# Reading a minibinder's interface with nitrous oxide reductase

The starting design is a helical minibinder of 93 residues. Its target is a Bacteroidota nitrous oxide reductase, or possibly one domain of it.

Starting design: MQELINKVRDLRNQVKDEELRKKLLEAEETMKEYEEKIKNASEEKKQQVKNFEKRQLKRAKKLKKLLEKGSPKLSIRVEDFVHTIKGWLRRAF

Target: MKCASIIALCLSIISCQGNKSPRTLTPGTDSCHYCQMTIIDERFTTQLVTEKGKHFIFDDIHCMNAFVQETDNSSLEIAAVYLSDFANPGQYIKPDSAFFLKGDNLRSPMGGNTGTFSNKNSMLETQAILGGESVAFETLFYPSP

The binder's third and fourth helices lie across a target helix bearing His62, Gln69 and Glu70, and over loops around target Tyr34, Asp59 and Met110. All structures and binding outcomes here are computed, not measured.

Each candidate edits the reference, meaning the best binder so far, and replaces it only if predicted to be better.

## 1. Lys7Arg

Problem: Binder Lys7, in helix 1, makes no lasting contact with the target. Would Lys7Arg disrupt binding?

Solution: No, predicted binding looks undisturbed. Arginine also stays out of the interface, which probably explains the tie. The reference keeps lysine.

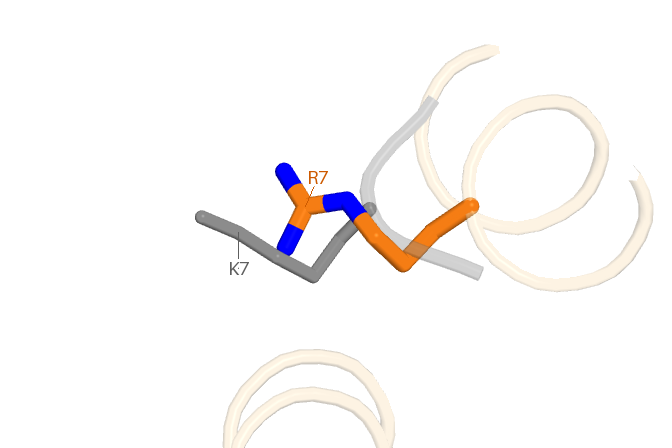
Lys7Arg, with the old side chain gray and the new one orange; target residues, blue in the close-ups, are too distant to appear here. Here and below, any dashes link polar atoms that lie close in one sampled model; some don't hold up in repeat predictions, and the text doesn't count them.

## 2. Arg59Pro

Problem: Binder Arg59, in helix 3, hydrogen-bonds to target Tyr34 and rests against Ala66. True or false: Arg59Pro and the reference bind about equally?

Solution: False; the candidate is predicted to bind better and becomes the reference. Proline sits against target Glu70, while binder Arg55 leaves target Tyr34 and Glu70 for Gln36. Proline usually strains a helix, so any benefit may come from this rearrangement.

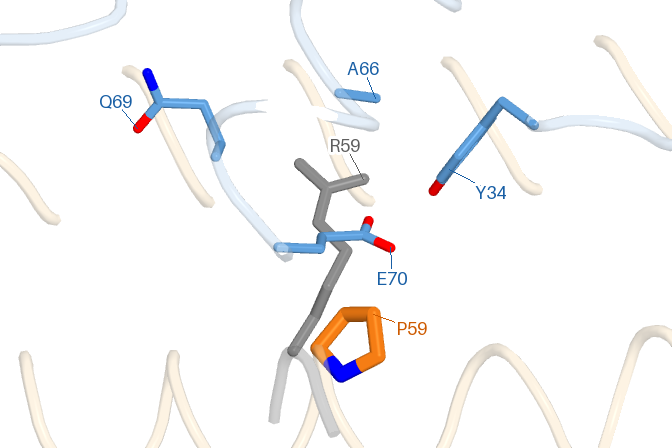
Arg59Pro beside target Tyr34, Ala66, Gln69 and Glu70.

## 3. Arg55Lys + Asp80Glu + Gly87Lys

Problem: Binder Arg55 hydrogen-bonds to target Gln36. On helix 4, Asp80 hydrogen-bonds to target Asn65 and Tyr142, and Gly87 grazes target Met110. Is Arg55Lys + Asp80Glu + Gly87Lys positive, negative or null for affinity?

Solution: Negative, the prediction says. Lys55 meets target Tyr34 and Lys87 meets target Met110, but Glu80 only brushes the surface. Lost hydrogen bonds may outweigh the added packing, though no single edit can be blamed.

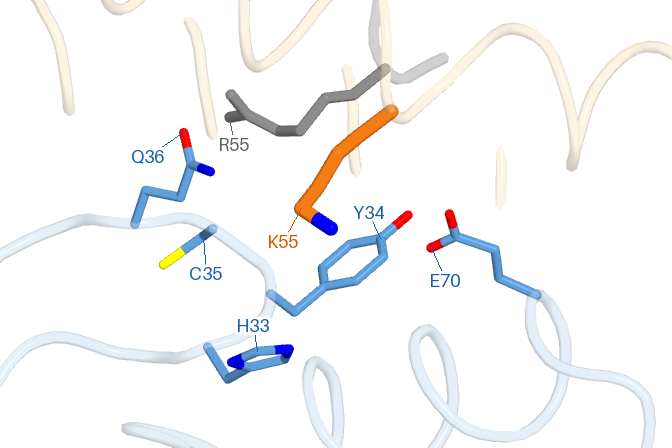
Arg55Lys near target Tyr34, Gln36 and Glu70.

## 4. Arg55Gln + Lys58Ala + Arg91Lys

Problem: Binder Arg55 bonds to target Gln36, and Lys58 forms a salt bridge with target Asp72. Arg91, on helix 4, pairs with target Asp59 and hydrogen-bonds to the Thr38 backbone. Does Arg55Gln + Lys58Ala + Arg91Lys help, hurt or do neither?

Solution: It hurts predicted binding. Gln55 turns to target Tyr34, Ala58 loses the salt bridge, and Lys91 keeps target Asp59 but misses Thr38. Any of these changes could contribute.

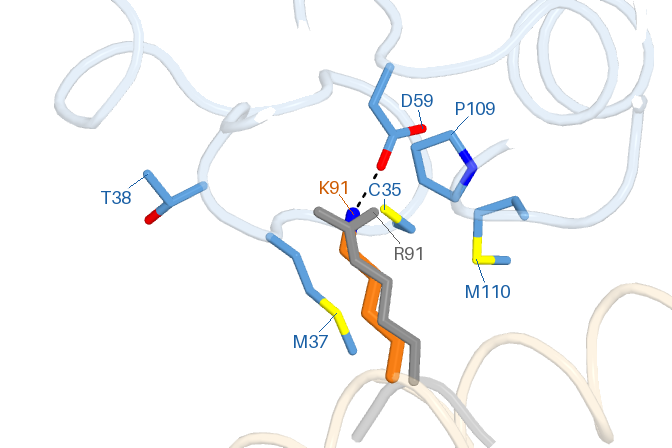
Arg91Lys near target Met37, Thr38, Asp59 and Pro109.

## 5. Trp88Arg

Problem: Binder Trp88, in helix 4, nestles against target Cys35, Met37 and Met110 and hydrogen-bonds to the Cys35 backbone. Would Trp88Arg disrupt binding?

Solution: Yes, predicted binding is severely disrupted, and the binder can no longer be placed reliably. A charged, flexible side chain probably suits this nonpolar, sulfur-rich patch much less than a broad ring does.

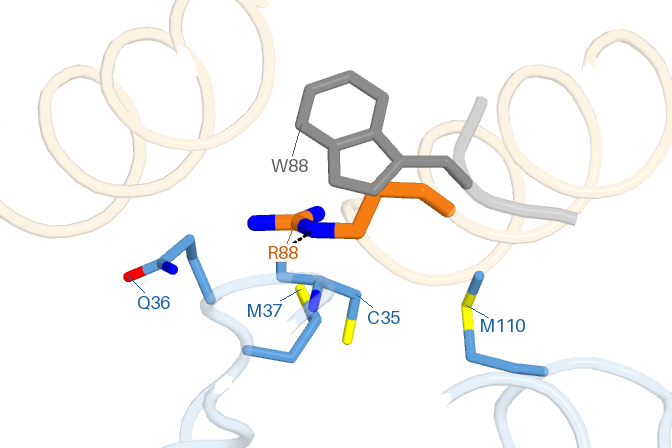
Trp88Arg with target Cys35, Gln36, Met37 and Met110.

## 6. Arg55Pro + Lys58Arg + Asp80Ser

Problem: Binder Arg55 engages target Gln36, Lys58 pairs with target Asp72, and Asp80 bonds to target Asn65 and Tyr142. True or false: Arg55Pro + Lys58Arg + Asp80Ser binds about as well as the reference?

Solution: False; modelled binding is worse. Pro55 has no stable partner, while Arg58 and Ser80 merely skim the target. The missing polar contacts are a plausible cause, but their effects cannot be separated.

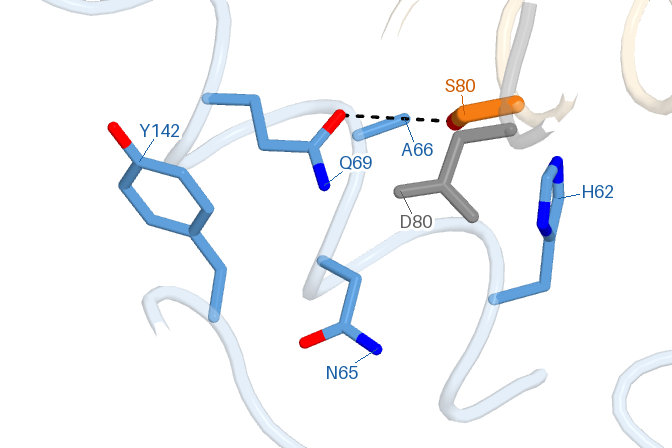
Asp80Ser among target His62, Asn65, Gln69 and Tyr142.

## 7. Arg91Val

Problem: Besides bonding to target Asp59 and Thr38, binder Arg91 lies along target Met37 and Pro109. Is Arg91Val positive, negative or null for affinity?

Solution: Strongly negative in the prediction, with no dependable binding arrangement. Short, uncharged valine presumably lacks both the reach and the chemistry this site needs.

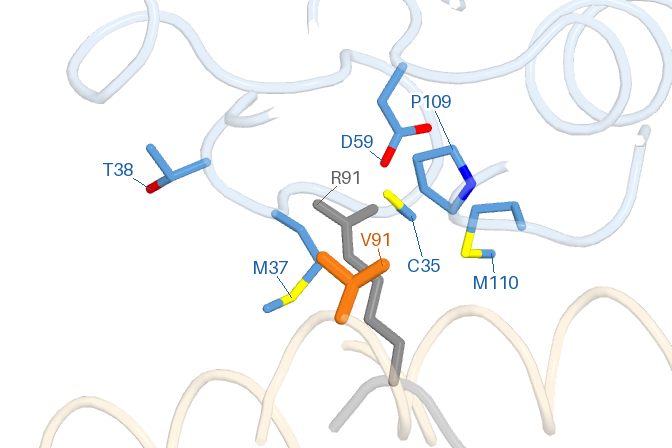
Arg91Val with target Met37, Thr38, Asp59 and Pro109.

## 8. Asp80Phe

Problem: Binder Asp80 hydrogen-bonds to target Asn65 and Tyr142. Is Asp80Phe helpful, harmful or neutral?

Solution: Very harmful to computed binding. The ring presses against target His62, Asn65 and Gln69 without those hydrogen bonds. Elsewhere, binder Lys58 and Lys73 lose target Asp72 and Pro145, respectively, suggesting that the rigid bulk disturbs the wider fit.

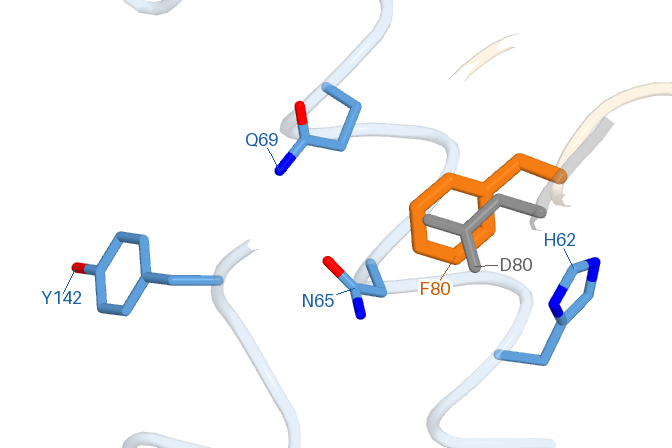
Asp80Phe beside target His62, Asn65, Gln69 and Tyr142.

## 9. Thr84Met

Problem: Binder Thr84, in helix 4, touches target Tyr34 and hydrogen-bonds to His62. Would Thr84Met disrupt binding?

Solution: Yes, binding is expected to weaken. Methionine reaches target Tyr34, His62 and Cys63, and binder Arg55 shifts away from target Gln36. The extra packing apparently cannot replace the hydrogen bond from threonine's hydroxyl.

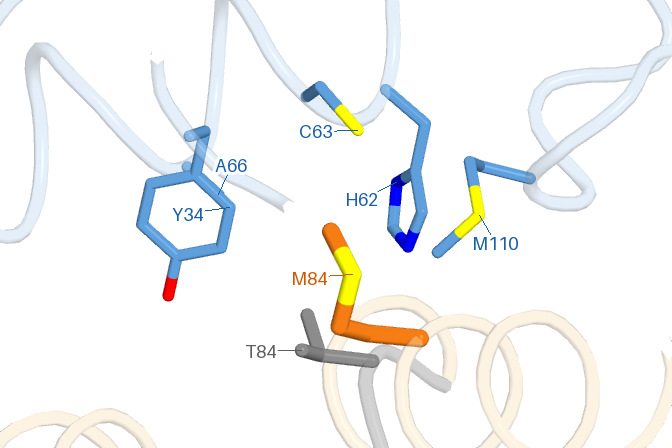
Thr84Met near target Tyr34, His62 and Cys63.

## 10. Thr84His

Problem: Binder Thr84 again starts against target Tyr34 and His62. True or false: Thr84His leaves binding about the same?

Solution: False; predicted binding is worse. Histidine keeps a hydrogen bond to target His62 and adds contact with Cys35 and Met110, but binder Lys58 loses its salt bridge. Together with methionine, this suggests that small size matters here.

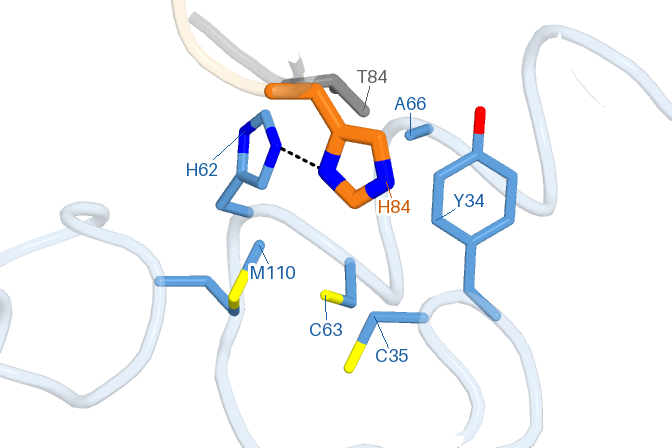
Thr84His among target Tyr34, Cys35, His62 and Met110.

## 11. Arg77Val

Problem: Binder Arg77, in helix 4, leans on target Gln69 and hydrogen-bonds to it. Is Arg77Val positive, negative or null for affinity?

Solution: Negative by a large predicted margin. Valine makes no lasting contact, and binder Lys58 parts from target Asp72. Lost polar reach is a likely cause, and valine's branched shape also suits helices poorly.

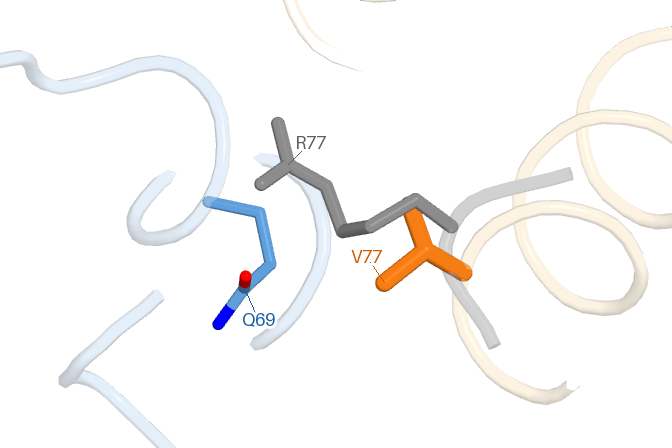
Arg77Val beside target Gln69.

## 12. Arg55Gln + Lys58Gln + Arg77Trp

Problem: Binder Arg55, Lys58 and Arg77 engage target Gln36, Asp72 and Gln69, respectively. Does Arg55Gln + Lys58Gln + Arg77Trp help, hurt or make no difference?

Solution: It greatly hurts modelled binding. Gln55 moves to target Tyr34, Gln58 disengages, and Trp77 covers target Gln69, Tyr142 and Pro145 without a hydrogen bond. Each edit removes a positive charge, which may collectively matter near target Glu70 and Asp72.

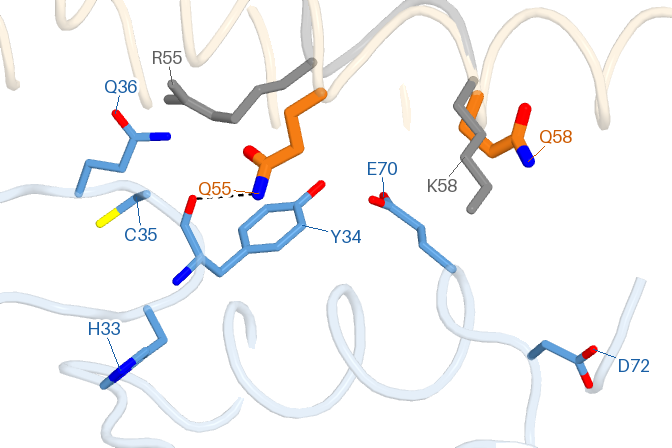
Arg55Gln + Lys58Gln with target Tyr34, Gln36, Glu70 and Asp72.

## 13. Asp80Leu

Problem: Binder Asp80 still holds its hydrogen bonds to target Asn65 and Tyr142. Would Asp80Leu disrupt binding?

Solution: No, it enhances predicted binding and joins Arg59Pro in the reference. Leucine settles against target Asn65 and Gln69. It may avoid the cost of partly burying a charge while fitting more easily than phenylalanine's rigid ring.

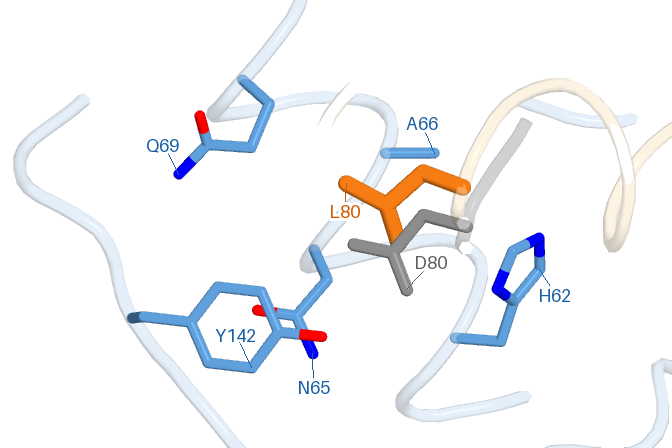
Asp80Leu among target His62, Asn65, Ala66 and Gln69.

## 14. Trp88Val

Problem: In this reference, binder Trp88 contacts target Met37 and hydrogen-bonds to the Cys35 backbone. True or false: Trp88Val binds about equally well?

Solution: False; computed binding is worse. Valine touches target Cys35, Met37 and Met110, but its side chain cannot donate a hydrogen bond. Nonpolar packing seems to do only part of tryptophan's job.

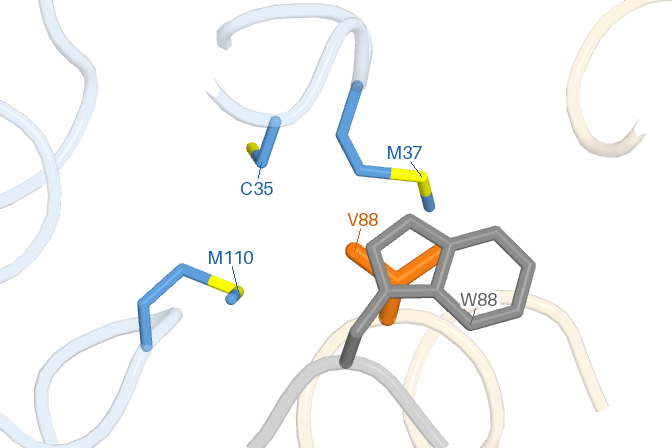
Trp88Val against target Cys35, Met37 and Met110.

## 15. Gln56Ile

Problem: Binder Gln56, in helix 3, just grazes target Tyr34. Is Gln56Ile positive, negative or null for affinity?

Solution: Negative, according to the prediction. Isoleucine's contact is equally faint, and binder Arg55 switches its backbone partner from target Cys35 to Tyr34. These small changes do not clearly explain the loss.

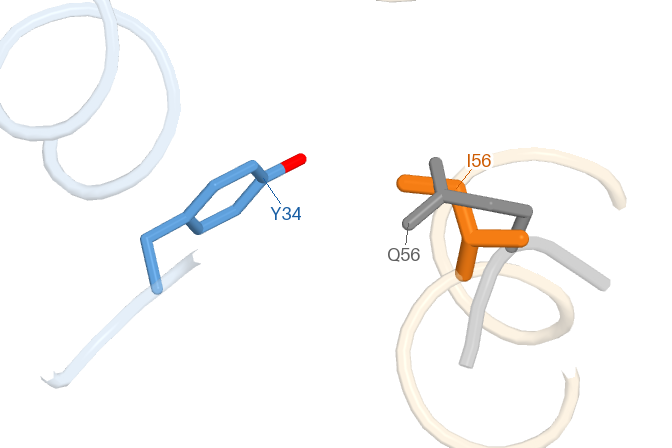
Gln56Ile beside target Tyr34.

## 16. Arg91Met

Problem: Binder Arg91 spans target Met37 and Pro109 and bonds to Thr38 and Asp59. Does Arg91Met help, hurt or do neither?

Solution: It hurts predicted binding badly, leaving no trustworthy placement. Methionine is long but uncharged, so length alone seems insufficient without the salt bridge and hydrogen bond.

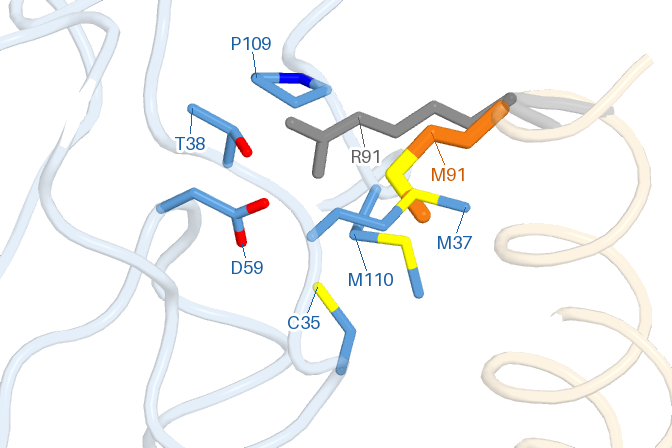
Arg91Met overlaid on the reference's pose, with target Met37, Thr38, Asp59 and Pro109.

## 17. Val8Thr + Pro59Arg + Glu79Ser

Problem: Binder Pro59 rests on target Glu70, while Val8 in helix 1 and Glu79 in helix 4 have no regular target partners. Would Val8Thr + Pro59Arg + Glu79Ser disrupt binding?

Solution: No, predicted binding improves, and all three edits are kept. The restored Arg59 hydrogen-bonds to target Tyr34 and now forms a salt bridge with Glu70, while binder Thr8 and Ser79 stay off the interface. The bridge may help, but proline beats arginine in candidate 2, so context probably matters and no edit earns sole credit.

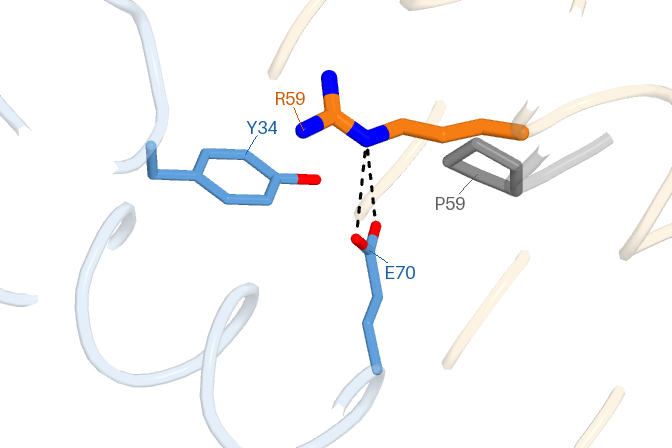
Pro59Arg with target Tyr34 and Glu70.

## The resulting design

Candidate 17 is the best overall and is predicted to bind far better than the start, with a confidently modelled interface. Its net edits are Val8Thr + Glu79Ser + Asp80Leu.

Final design: MQELINKTRDLRNQVKDEELRKKLLEAEETMKEYEEKIKNASEEKKQQVKNFEKRQLKRAKKLKKLLEKGSPKLSIRVSLFVHTIKGWLRRAF

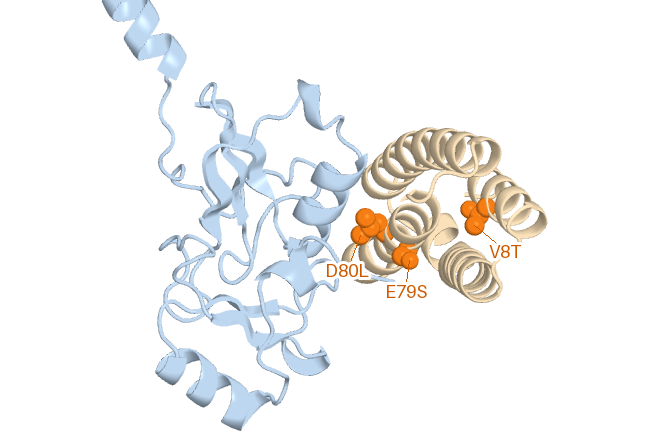
The final complex, with the target pale blue, the binder pale orange and side chains that differ from the start as orange spheres.

## What this target wants

The predictions favor an interface carried by binder helix 4. Arg91 supplies a long, positive side chain for target Asp59 and the Thr38 backbone, and Trp88 brings a hydrogen-bonding ring to the target's Cys35, Met37 and Met110 patch. Small, polar Thr84 suits target His62, long, polar Arg77 reaches target Gln69, and medium-sized, nonpolar Leu80 fits against the target helix. Binder His83 bonds to the backbone of target Met110 and Gly111, though no candidate tests it.

On binder helix 3, the best design has Arg55 by target Cys35 and Gln36, and Arg59 by target Tyr34 and Glu70. The evidence is less direct here, since position 55 is never edited alone and the preference at 59 appears to depend on context.

The predictions argue against uncharged residues at binder position 91, arginine or valine at 88, larger side chains at 84, phenylalanine at 80, valine at 77 and isoleucine at 56.